# Editing a minibinder against a hotdog fold thioesterase

The target is a hotdog fold thioesterase from Erythrobacteraceae.

Target sequence: MGLRMLDQHMNYRDMAHGGVLSTFADVAMSWQVHASEDPPLPVSTITLAVNFLAPARLGDWLVADMRIDRLGKRVAYCSGHILRGEEVLATATASFAVIRRI

Starting binder: SVRIELSVPAQKRQLREAEREVREYDGNEEIIEEIEAMLREIERIEEEGEEDSEEGLWTLVRALALAFRVKSRVAAARRRRHH

In silico complex, binder last:
Amino acid sequence: MGLRMLDQHMNYRDMAHGGVLSTFADVAMSWQVHASEDPPLPVSTITLAVNFLAPARLGDWLVADMRIDRLGKRVAYCSGHILRGEEVLATATASFAVIRRI
Amino acid sequence: SVRIELSVPAQKRQLREAEREVREYDGNEEIIEEIEAMLREIERIEEEGEEDSEEGLWTLVRALALAFRVKSRVAAARRRRHH
Repeated sequence: MGLRMLDQHMNYRDMAHGGVLSTFADVAMSWQVHASEDPPLPVSTITLAVNFLAPARLGDWLVADMRIDRLGKRVAYCSGHILRGEEVLATATASFAVIRRI
Repeated sequence: SVRIELSVPAQKRQLREAEREVREYDGNEEIIEEIEAMLREIERIEEEGEEDSEEGLWTLVRALALAFRVKSRVAAARRRRHH
């Protein structure tokens, strides 16, 4: 059923907007970095890249499963997946400016 | 790695935890009202059966983002108390 359709327009209305998934990934990875130290690290996104591998439908139970790939003094790098059960719906990578008070 | 679920129960729980933390460590009433307004929006969407709509998904993502922002503010307030 994918996309395309048209009146399928129904199929488009049943699919989650890519912006929703991208924002979800961004916040989930930001939270991961923020919570990685005590006290928590303030962060802001530098880059975000998301690949949509399979359609996410409205009503899916979505989970963001994210990891920190590198935590530097000024920049953190993260990656991970948006999942429905065991199926990977999207992959994401991001970099964040980390703000450390001296 | 950390897993974050996008669902009505998950976002309500995160917001309620954030609200308790604000009341304990910050006390900022504007933040508390922002949290309560978001909770009311989630409850409206749940009552109307719209949690699976695009508007519902955006609301849940906004709720997650708000919970994150609040947690960041509370962390700063706790550092001031701890010195």

All structures and binding effects here were computed, and none was measured.

## Helix 3 and its surroundings

The first variant, D52G with F68H, was a poorer predicted binder than the starting design. F68, on the binder's helix 3, had rested against target S30, W31 and H34, but histidine kept only W31. Loop residue 52 left target G59 and grazed Q8, H9 and V20 as the binder adopted a different pose. The more polar ring may have suited that aromatic patch less well, though the edits were not separated.

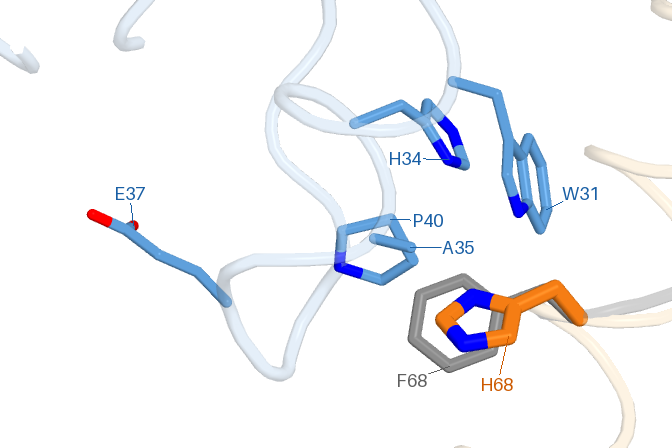
F68H near target W31, H34 and P40, with the old binder laid onto the new pose (old side chain gray, new one orange, target residues blue). Dashes in these pictures mark polar contacts in a single prediction; the discussion ignores those that don't recur across predictions.

Q14R, in helix 1, raised predicted affinity and became the baseline. Neither side chain touched the target consistently in this comparison. Binder F68 additionally reached target V27, so the benefit may have been indirect.

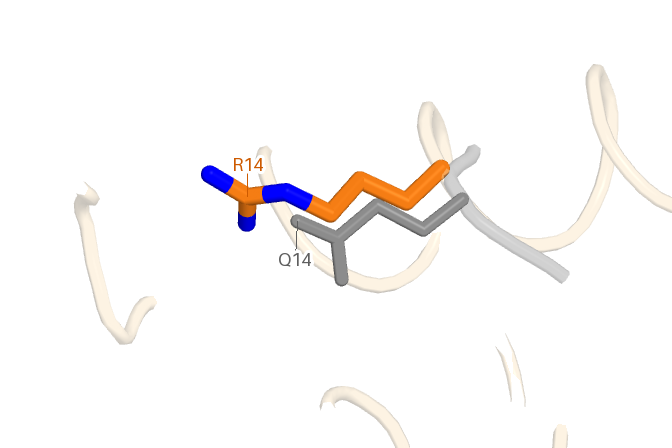
Q14R, with no target residue near enough to draw.

L60Q was predicted to destabilize the complex severely. Neither residue at this helix 3 position had a lasting target contact, yet the pose shifted, parting binder S7 from target W61 and binder E54 from target A16. Leucine probably supported the binder's own fold in a way polar glutamine could not.

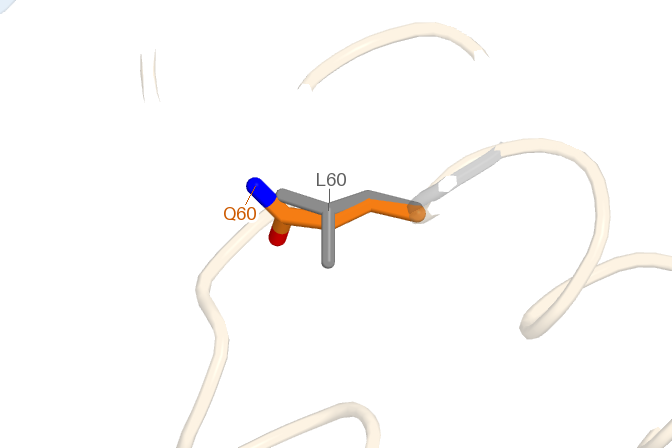
L60Q, with the old binder laid onto the new pose and no target residue in drawing range.

A75K made a far poorer predicted binder. The small alanine, late in helix 3, had sat against target P40, and with lysine no reliable binding arrangement emerged. A long, charged side chain plausibly did not fit there.

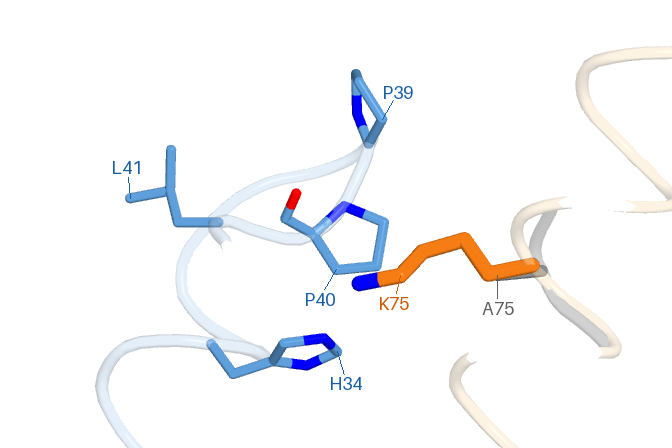
A75K laid onto the earlier design's pose, near target H34, P39, P40 and L41.

## The N-terminal strand

V2M with M38Q was predicted to stabilize the complex, and both edits were carried forward. Like valine, binder M2 lay against target Q32 and made a backbone hydrogen bond with target M66. Position 38, in helix 2, stayed off the interface, and binder S1 lost its hydrogen bond to target D65. Methionine's longer side chain may have fitted better, but the contacts did not show which edit helped.

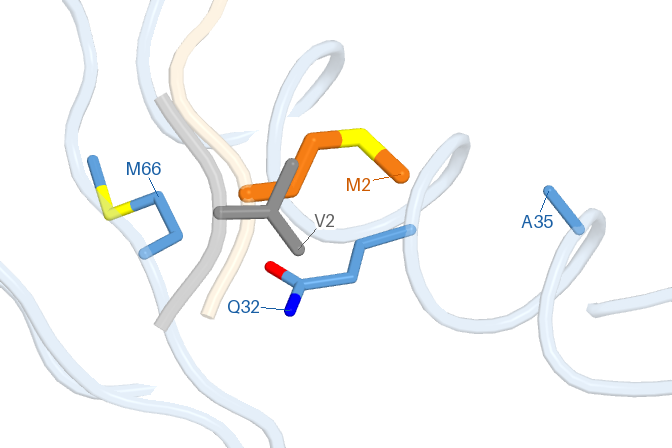
V2M beside target Q32, A35 and M66.

Predicted affinity fell sharply with M2Q. Glutamine kept the same contacts with target Q32 and M66, and the hydrogen bond from binder S1 to target D65 even returned. Since glutamine and methionine are similar in length, this position probably favored nonpolar character, which valine also had.

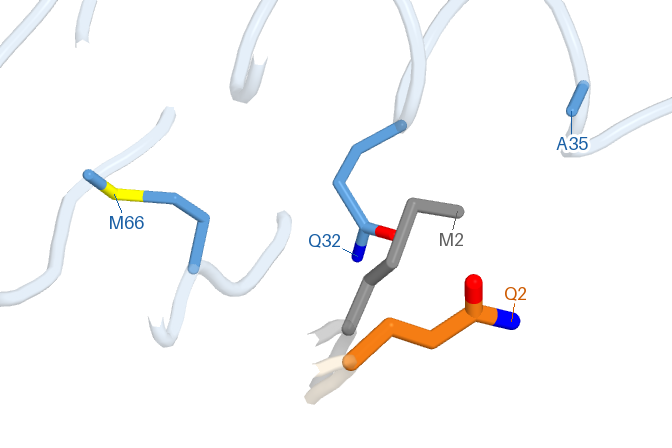
M2Q beside target Q32, A35 and M66.

## Around target W31 and the interface edges

D52G with K71F left predicted affinity about unchanged, so the baseline stayed. Binder position 52 only brushed target L58 and G59, with glycine also skimming R57. In helix 3, phenylalanine leaned on target W31 as lysine had, and binder R79 moved away from the similarly charged target R101. Unless the edits cancelled out, lysine's hydrocarbon stem served about as well as a ring.

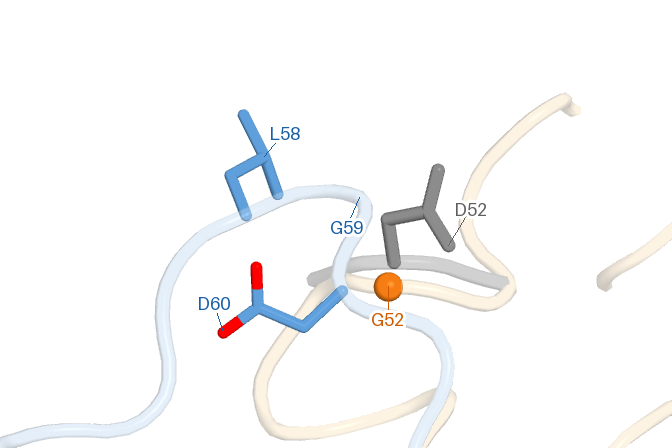
D52G near target L58, G59 and D60.

R14L with F68H scored far below the baseline in the predictions. Binder R14 by now rested on target W31, as did its leucine replacement, and H68 retained phenylalanine's partners, target V27, S30, W31 and H34. Binder V61 lost target V20, while new contacts included a hydrogen bond from binder S72 to target H34. Similar contacts may have concealed poorer chemistry at either edited position.

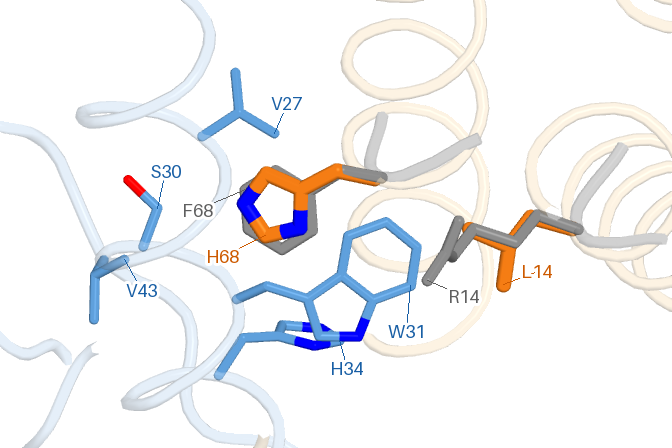
F68H and R14L with target V27, S30, W31 and H34.

The variant carrying S1Y and W58H had lower predicted affinity. At the binder's N-terminus, Y1 traded serine's contact with target R67 for packing and hydrogen bonding with target D65. In helix 3, W58 had covered target G19, V20 and T23, whereas histidine reached only V20. Binder E5 also lost target W61. A broad ring likely suited the surface around a glycine, although W58H was not tested alone.

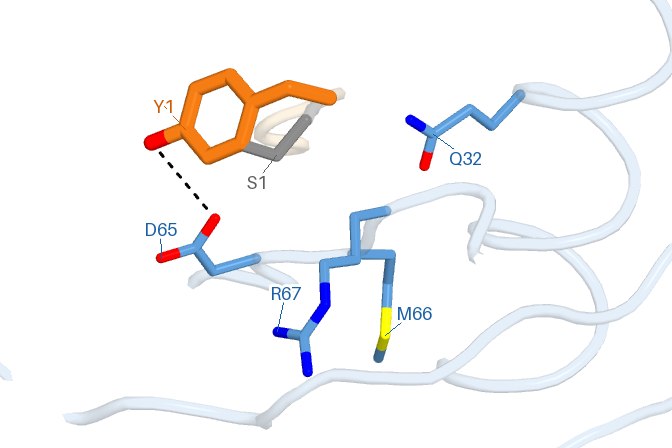
S1Y near target Q32, D65, M66 and R67.

S72V was predicted to bind about as well as the baseline and was not kept. Valine on helix 3 settled against target H34, which serine had only skimmed, and binder R79 again moved away from target R101. Neither change brought a clear gain.

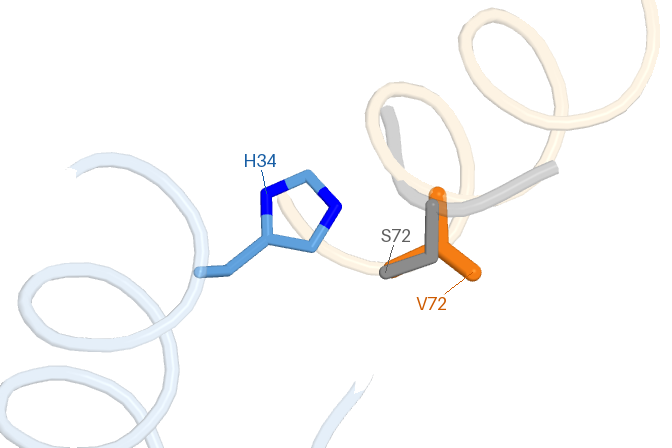
S72V next to target H34.

S7Y was predicted to destabilize the complex strongly. Both side chains, in the loop after the binder's strand, touched target W61, while binder V61 lost target V20. Tyrosine's bulk may have disturbed the seating of the binder, but the contacts explained little of so large a drop.

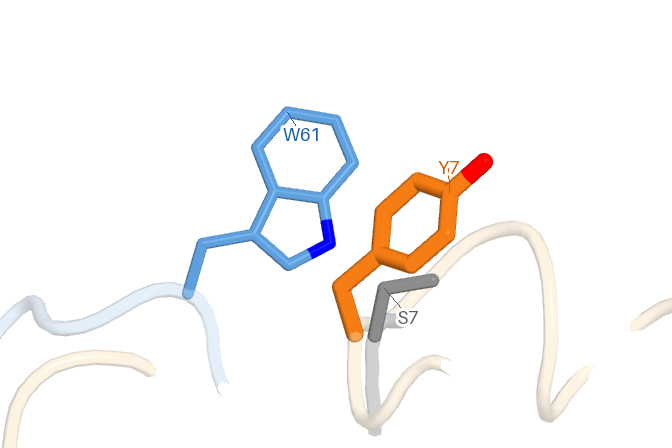
S7Y next to target W61.

R80E scored level with the baseline in the predictions and was set aside. Neither residue, near the end of helix 3, engaged the target steadily. Binder V61 lost target V20 here too, so that loss alone seemed unlikely to explain the earlier drops.

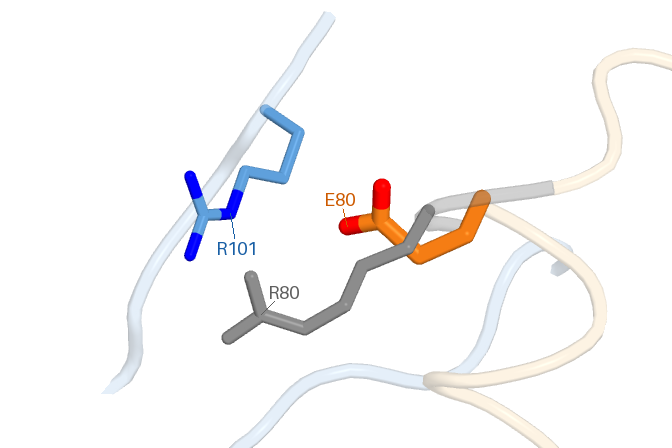
R80E near target R101.

## The start of helix 3, helix 1 and the aromatic contacts

D52N with E54K gave a much poorer predicted binder. Binder N52 left the fringe of target L58 and G59 to touch V20 and hydrogen bond with H9. Binder position 54 moved from target A16 to T23, and the overall pose changed. Removing two negative charges and adding a positive one may have favored this different arrangement, whose new contacts did not compensate.

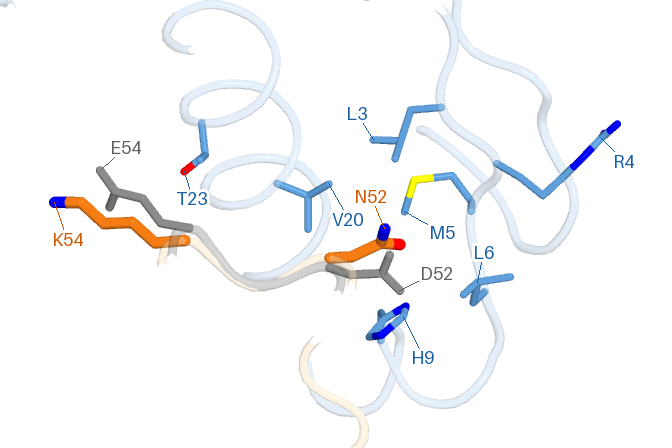
D52N and E54K near target H9, V20 and T23, with the old binder laid onto the new pose.

With R14N and F68H, predicted affinity was again far lower. Binder N14 still met target W31, and H68 kept target V27, S30, W31 and H34. Elsewhere, binder I4 gained target W31 and binder E54 lost target A16. Every variant containing F68H had fared worse, which cast suspicion on histidine. Losing arginine, which can stack its charged group on tryptophan, could also have contributed.

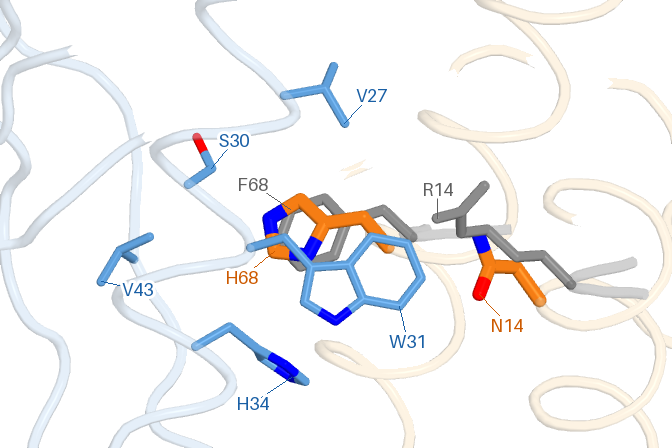
F68H and R14N with target V27, S30, W31 and H34.

V8P with I42V was a better predicted binder and became the baseline. At the start of helix 1, proline rested on target W61, where valine had made no stable contact. Position 42, in helix 2, remained off the interface. Binder E51 also reached target W61, and binder E5 gained target V63. Proline fits well at helix starts and against aromatic rings, making it a plausible contributor, though I42V could have mattered too.

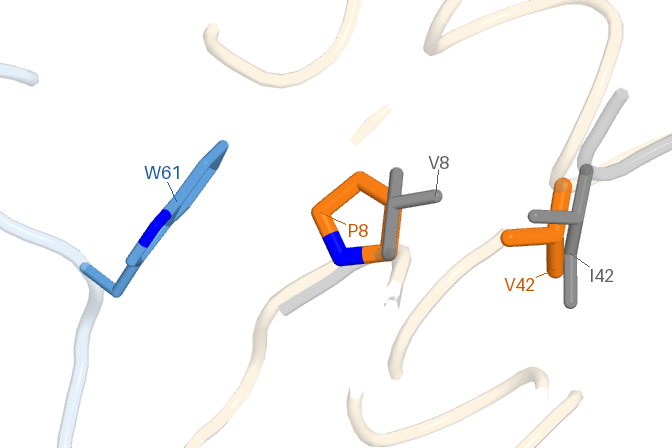
V8P and I42V, shown with target W61.

E5K with F68G scored below this baseline in the predictions. On the binder's strand, K5 kept target W61 but lost V63. G68 only grazed target W31 and H34, giving up phenylalanine's contacts with V27 and S30. Binder A65 reached target V27 and binder I4 reached target W31, perhaps partly making up for the missing ring. The cost could not be divided between the edits.

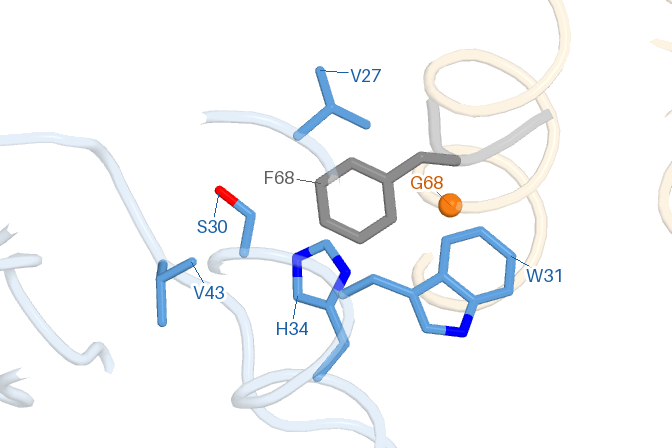
F68G near target V27, S30, W31 and H34.

## The complete interface

The best design carried V2M, V8P, Q14R, M38Q and I42V. It was a far better predicted binder than the start, with a confidently modelled interface.

Final binder: SMRIELSPPAQKRRLREAEREVREYDGNEEIIEEIEAQLREVERIEEEGEEDSEEGLWTLVRALALAFRVKSRVAAARRRRHH

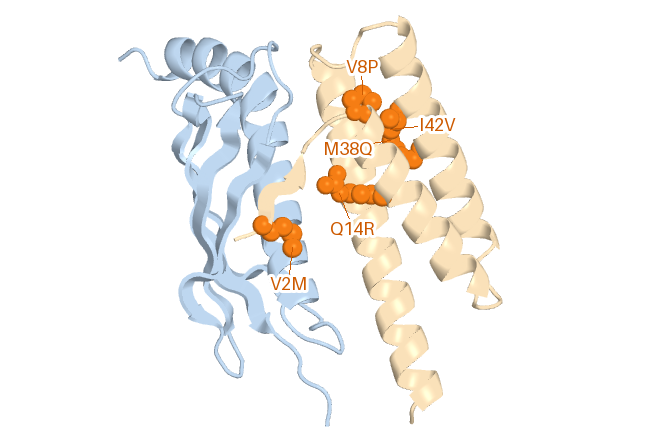
The final complex, with the target pale blue, the binder pale orange and side chains that differ from the start as orange spheres.

The predictions favored a binder that paired a strand with the target and laid a helix over its largely nonpolar surface. Binder M2, I4 and L6 made backbone hydrogen bonds with target M66, A64 and L62, and binder R3 formed a salt bridge with target D65. Position 2 favored a nonpolar side chain. Beside target W61, binder position 7 favored serine over tyrosine, and proline at 8 belonged to an improved pair.

On helix 3, the favored designs kept large aromatics: W58 over target G19, V20 and T23, and F68 over target V27, S30, W31 and H34. Nonpolar binder V61 and L64 covered target F24 between them, though neither was varied. Arginine was favored at binder position 14, near target W31, and small alanine at 75, against target P40. Binder positions 72 and 80 tolerated the changes tried.

The predictions argued against glutamine at binder positions 2 and 60, tyrosine at 7 and lysine at 75. Less certainly, because those edits came in pairs, they also disfavored replacing W58 or F68 and making positions 52 and 54 more positive together.